An arginine on a helix of ribosomal protein uS4 stood in the middle of the site studied here, offering a binder both a charged tip to pair with and a long stem to lie against. The target, from Pseudomonadota, is a protein of the small ribosomal subunit. All structures and outcomes described here were computed, and none was measured in an experiment.

Target sequence: MLSDYGKQLREKQKLRRIYGVLERQFENYYAEAARHKGSTGEDLLKLLESRLDNVVYRMGFGISRAESRQLVRHNAVLINGKRVNIPSCQVRPSDVIEIATPAREQLRIKAALEAAAQRGIPEWLDVDVKVMKGTFKNVPDRSDLPAEINESLVVALYSK

Starting binder sequence: LSPARIRELLAFMQKVIDQVERQRAERRASGDGDDDGYSDDDDEDFLDVARNYMAWLRRQLAQ

That arginine was Arg108. In the 63-residue starting minibinder, the first helix laid Leu9, Phe12, Met13 and Val16 along the target's Leu107 to Glu114. The second helix met Arg108 with Asp43 and Phe46, and also reached Ile63, Gln70 and Gln118. Residues named below belong to the target if numbered 63 or higher, and otherwise to the binder. Each design was made from the best one so far, the incumbent, and compared with it.

## Design 1: positions 12 and 16

Phe12Ser with Val16Met likely made a far looser binder than the incumbent. On the first helix, Phe12 had covered the target's Lys110, Ala111 and Glu114, while Val16 met Leu107 and Ala111. The variant had no reliable placement on the target. Losing the ring or crowding in a longer methionine could each explain this, and neither change was kept.

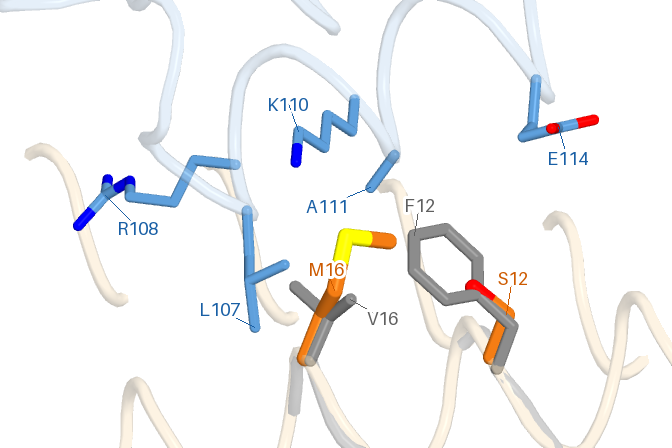
Phe12Ser and Val16Met overlaid on the earlier pose near Leu107, Lys110, Ala111 and Glu114, with old side chains gray, new ones orange and target residues blue. In every panel, a dashed line is a polar contact in that particular model; only those that persist from model to model count as bonds in the text.

## Design 2: positions 45 and 49

Asp45Thr with Val49Ala, both on the second helix, brought no real change in predicted binding. Thr45 traded a hydrogen bond to the target's Ser64 for packing against Ala66 and Glu67, and Ala49 still reached Ile63. Elsewhere, Asp42 gained a hydrogen bond to His74, while Val20 and Trp56 lost their contacts. The gains and losses may have cancelled, and the incumbent stayed.

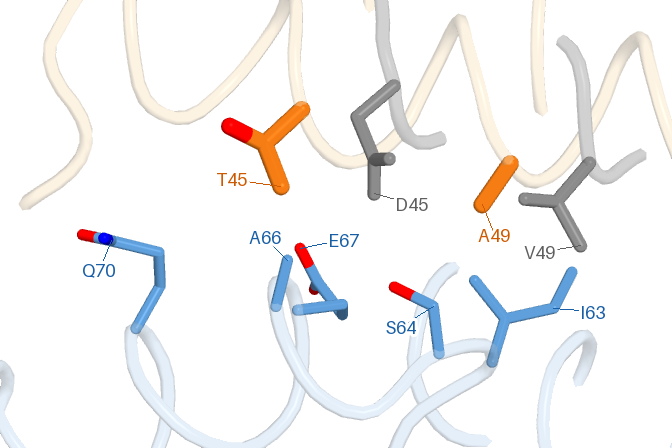
Asp45Thr and Val49Ala beside the target's Ile63, Ser64, Ala66 and Glu67.

## Design 3: position 46

The modeling suggested that Phe46Thr greatly loosened binding. From the second helix, Phe46 had spanned the target's Ile63, Arg108 and Ala111, and without it no convincing complex emerged. Because this change came alone, the loss can be assigned to it. A short, polar threonine presumably could not fill the space between the target's loop and helix. Phe46 was retained.

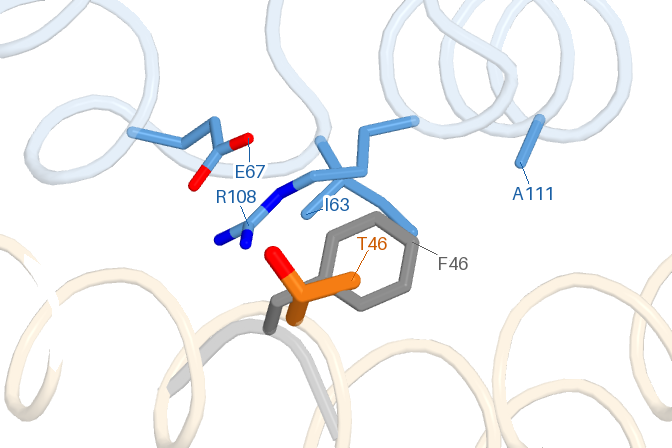
Phe46Thr overlaid on the earlier pose, among Ile63, Glu67, Arg108 and Ala111.

## Design 4: positions 9 and 42

Predicted binding by the Leu9Phe and Asp42Lys variant trailed far behind the incumbent's. Leu9 had rested against the target's Glu114 and Asp42 against Gln70, but the variant's position was too uncertain to read new contacts. Lysine may have been repelled by nearby Arg108, or the larger ring may have fitted poorly. Both changes were dropped.

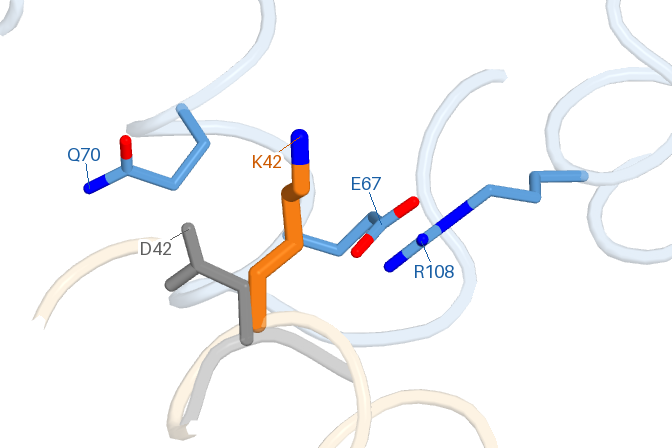
Asp42Lys overlaid on the earlier pose, near Glu67, Gln70 and Arg108.

## Design 5: positions 1 and 53

Had Leu1Phe and Tyr53His been adopted, the target would be expected to be held much more weakly. Leu1, at the binder's tip, had only grazed the target's Gln118, while Tyr53 on the second helix lay against Ala115 and Gln118. With no trustworthy pose for the variant, the contacts could not say which change was responsible. The incumbent stood.

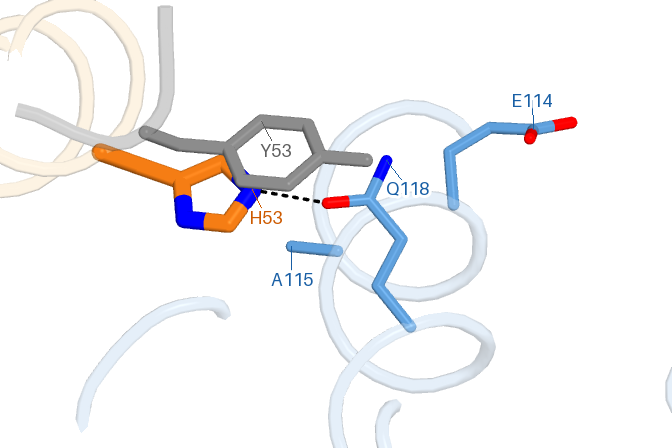
Tyr53His beside Glu114, Ala115 and Gln118.

## Design 6: position 13

The next change modeled was Met13Phe, and it appeared to enhance binding. Methionine on the first helix had touched the target's Ala111, and phenylalanine kept that contact while extending to Glu114. An alanine leaves room above a helix surface, and a broad, rigid ring probably covered it better than a flexible chain did. This design became the incumbent.

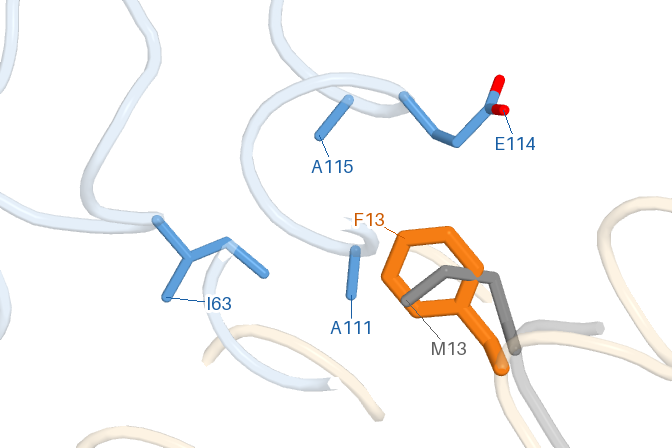
Met13Phe among Ile63, Ala111, Glu114 and Ala115.

## Design 7: positions 13 and 43

Phe13Ile with Asp43Leu likely made a much looser binder. The pair removed both the ring over the target's Ala111 and Glu114 and the second helix's salt bridge to Arg108, which uncharged leucine cannot form. No dependable pose remained, and the design was set aside.

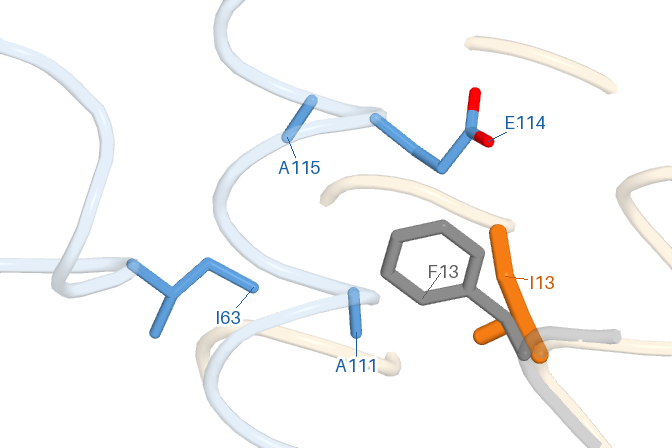
Phe13Ile overlaid on the earlier pose, near Ile63, Ala111, Glu114 and Ala115.

## Design 8: position 13

Phe13Ile alone was a predicted regression from the incumbent. Isoleucine still met the target's Ala111 but, like the original methionine, missed Glu114, so being hydrophobic seemed insufficient without the ring's reach. The loss was milder than in the previous design, implying that Asp43Leu had done additional harm there. Phe13 and Asp43 both stayed.

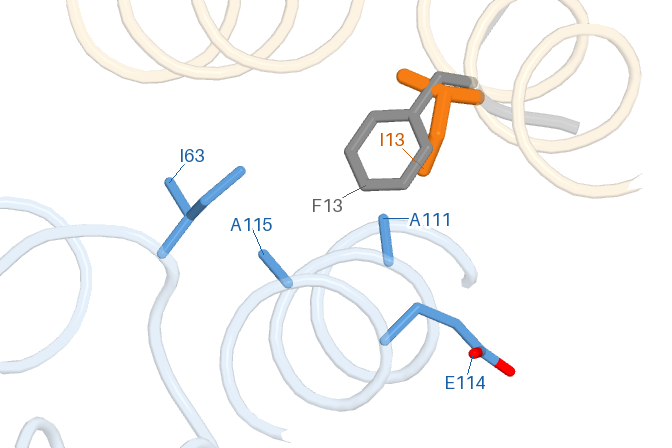
Phe13Ile with Ile63, Ala111, Glu114 and Ala115 around it.

## Design 9: positions 35 and 42

The modeled complex suggested that Asp35Ser with Asp42Val tightened binding. Position 35, in the connecting loop, had no lasting target contact before or after. In the incumbent, Asp42 had touched the target's Gln70 and made a backbone hydrogen bond with Arg108. Val42 gave up that bond but nestled against Ala66, Glu67 and Gln70. Elsewhere, Phe46 picked up Ala111, while Leu1, Phe12 and Gln19 each shed a contact.

Replacing a negative charge near Glu67 with a compact nonpolar group was a plausible source of the gain, though it was never tested alone. Both changes entered the incumbent.

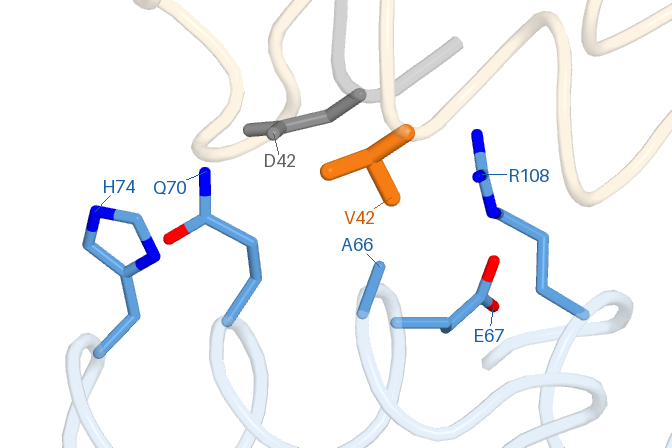
Asp42Val beside Ala66, Glu67, Gln70 and Arg108.

## Design 10: positions 13 and 42

Computed binding by the Phe13Tyr and Val42Thr variant fell short of the incumbent's. Tyr13 kept the ring's packing and added hydrogen bonds to the target backbone at Ala111 and Ala115. Thr42 lost Ala66 and Glu67, kept Gln70 and restored the backbone bond with Arg108. Each change introduced a hydroxyl, which must shed water to enter an interface, and the new bonds may not have repaid that cost. Neither was carried forward.

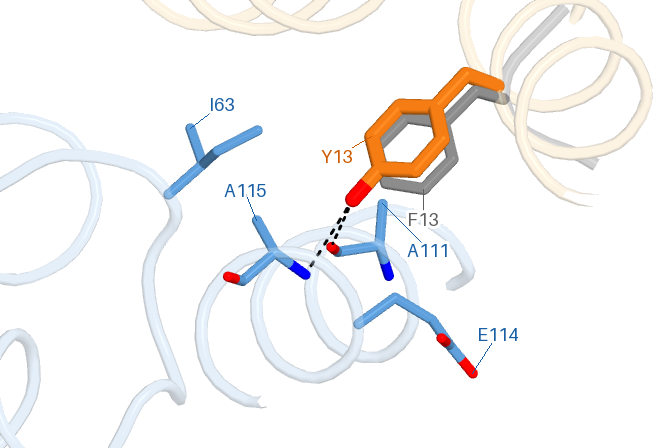
Phe13Tyr near Ile63, Ala111, Glu114 and Ala115.

## Design 11: positions 38 and 49

With Tyr38Asn and Val49Ala adopted, the target would be held about equally tightly, according to the model. Tyr38, early in the second helix, had packed against the target's Glu67 and Arg108 and hydrogen-bonded to Gln106, whereas Asn38 made no persistent contact. Ala49 again reached Ile63. The tyrosine's contacts were apparently worth less than they looked. The incumbent was unchanged.

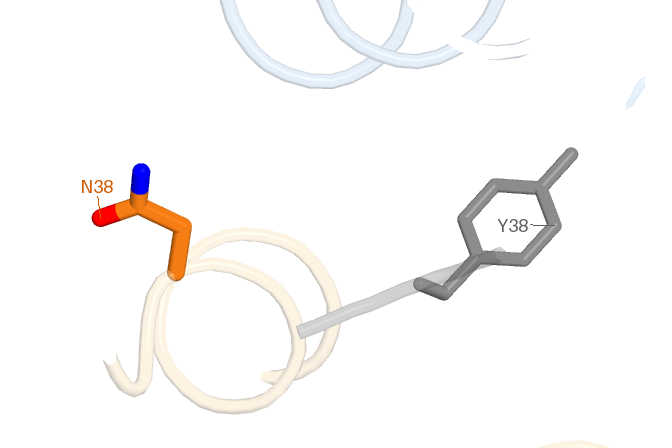
Tyr38Asn, with the old binder laid onto the new pose and no target residue near enough to draw.

## Design 12: positions 5 and 37

Arg5Tyr and Gly37Gln were modeled together and appeared to leave binding unaffected. On the first helix, a salt bridge to the target's Glu114 became a hydrogen bond. In the loop, Gly37 had only brushed Gln70 and His74, and Gln37 found no regular partner. A neutral donor seemed to serve Glu114 adequately, but neither change was taken up.

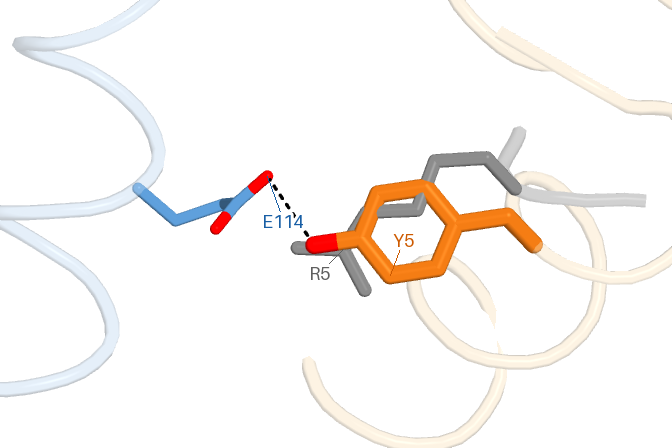
Arg5Tyr beside the target's Glu114.

## Design 13: positions 38 and 53

Tyr38Glu with Tyr53Phe likely made a tighter binder than the incumbent. Glu38 exchanged the tyrosine's contacts for a salt bridge with the target's Arg69. Phe53 lay against Ala115 and Gln118 just as tyrosine had, only without the hydroxyl. The new charge pair was the more visible explanation, although the two changes shared the credit. Both passed into the new incumbent.

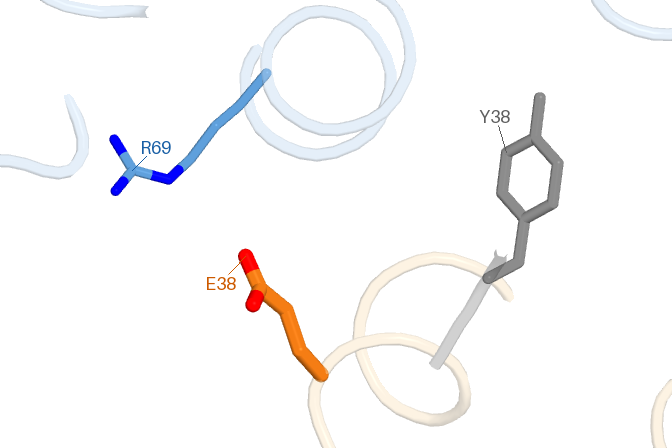
Tyr38Glu and Arg69, with the old binder laid onto the new pose.

## Design 14: positions 9 and 53

Leu9Asn with Phe53Tyr was a step back in predicted binding. Asn9 still touched the target's Glu114 and added a hydrogen bond to it, while Tyr53 kept the contacts with Ala115 and Gln118. These contacts did not explain the decline. Asparagine's poor fit to helices, or the returning hydroxyl, might have contributed. Leu9 and Phe53 remained.

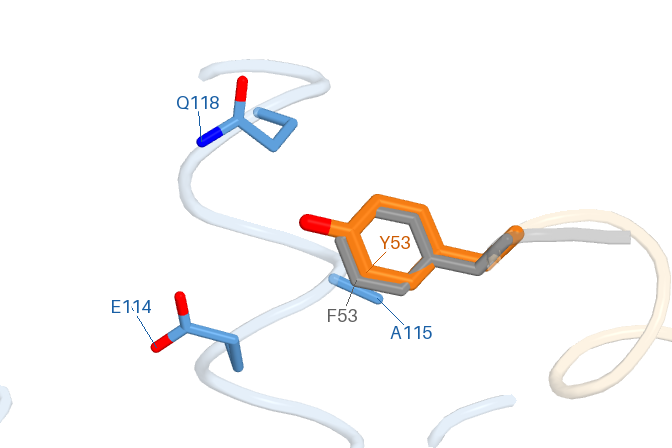
Phe53Tyr near Glu114, Ala115 and Gln118.

## Design 15: positions 45 and 53

The modeled complex suggested that Asp45Glu with Phe53Ser did not appreciably alter binding. Glu45 settled against the target's Ser64, which aspartate was by then only skimming. Ser53 replaced the ring's packing with a hydrogen bond to Gln118, while Val16 lost Arg108 and Phe46 lost Ala111. A ring at 53 thus seemed dispensable, at least alongside Glu45. The incumbent was retained.

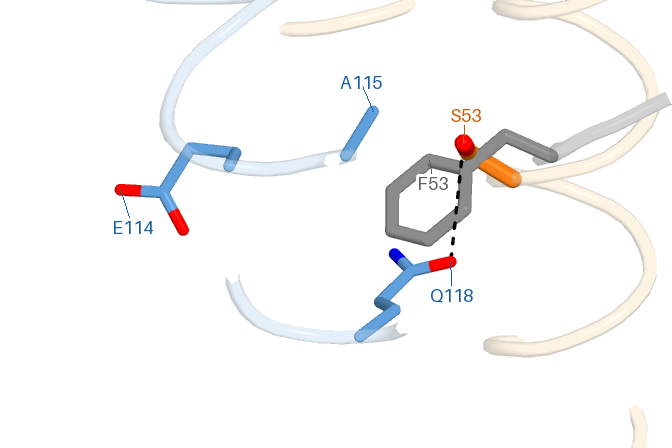
Phe53Ser near Glu114, Ala115 and Gln118.

## Design 16: positions 32 and 49

Predicted binding by the Asp32Gly and Val49Ile variant resembled the incumbent's. Loop position 32 had no stable target contact in either form. Ile49 kept the target's Ile63 and also reached Ser64. Taken with the alanine variants, this suggested that position 49 tolerated aliphatic side chains of several sizes. Neither change was kept.

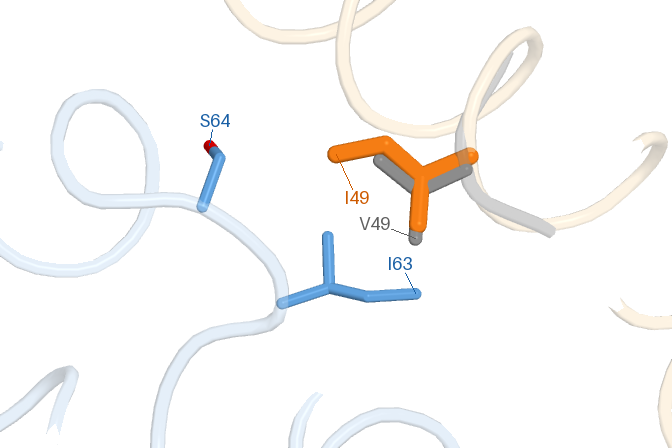
Val49Ile against Ile63 and Ser64.

## Design 17: positions 39 and 56

Had Ser39Ala and Trp56Gln been adopted, the target would be expected to be held about as tightly. On the second helix, position 39 scarcely met the target's Gln70 either way, and Gln56 lost the tryptophan's packing on Gln118. That large ring at the edge of the site apparently contributed little. The incumbent stayed in place.

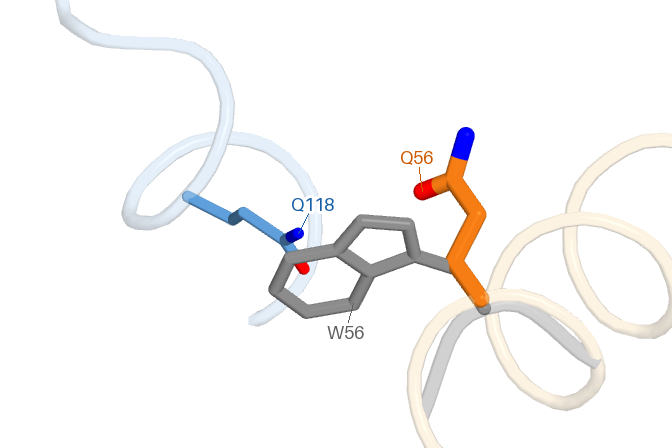
Trp56Gln near the target's Gln118.

## What the predictions favored

The best binder overall was design 13, carrying Met13Phe, Asp35Ser, Tyr38Glu, Asp42Val and Tyr53Phe. It was predicted to bind far better than the starting design, with a confidently modeled interface.

Final binder sequence: LSPARIRELLAFFQKVIDQVERQRAERRASGDGDSDGESDDVDEDFLDVARNFMAWLRRQLAQ

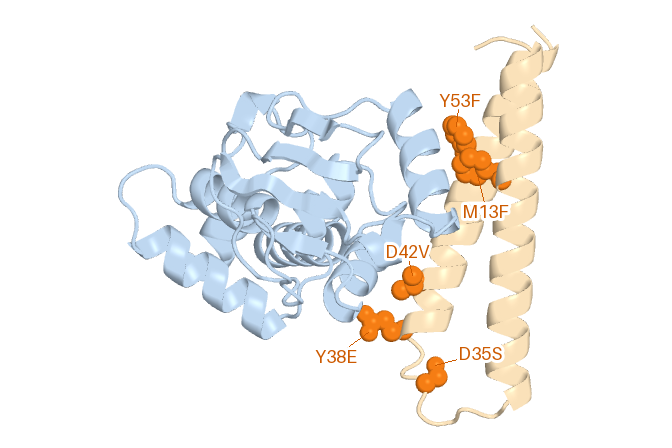
The whole final complex, with the target pale blue, the binder pale orange and side chains that differ from the start as orange spheres.

The predictions favored a nonpolar core around the target's Ala111. The clearest evidence was for phenylalanine at binder position 46, spanning Ile63 and Arg108 as well, and at 13, reaching Glu114. Paired changes gave less direct support for keeping Leu9, Phe12 and Val16, and for a compact nonpolar valine at 42 against Ala66, Glu67 and Gln70.

Around that core, the predictions favored acids facing the target's arginines: Asp43 for Arg108 and, more tentatively, Glu38 for Arg69. Positions 5, 45, 49 and 56, along with loop positions 32 and 37, looked permissive. Position 53 was ambiguous, with phenylalanine in the best design and serine tolerated in one pairing.

The changes to avoid, on this computed evidence, were those that gave up the rings at 13 and 46 or the charge at 43. Lysine at 42 and polar replacements at 9, 12, 13 or 42 were also suspect, though each was seen only with a second change. Added hydrogen bonds did not reliably help, and the models generally preferred close nonpolar packing at the center with complementary charges beside it.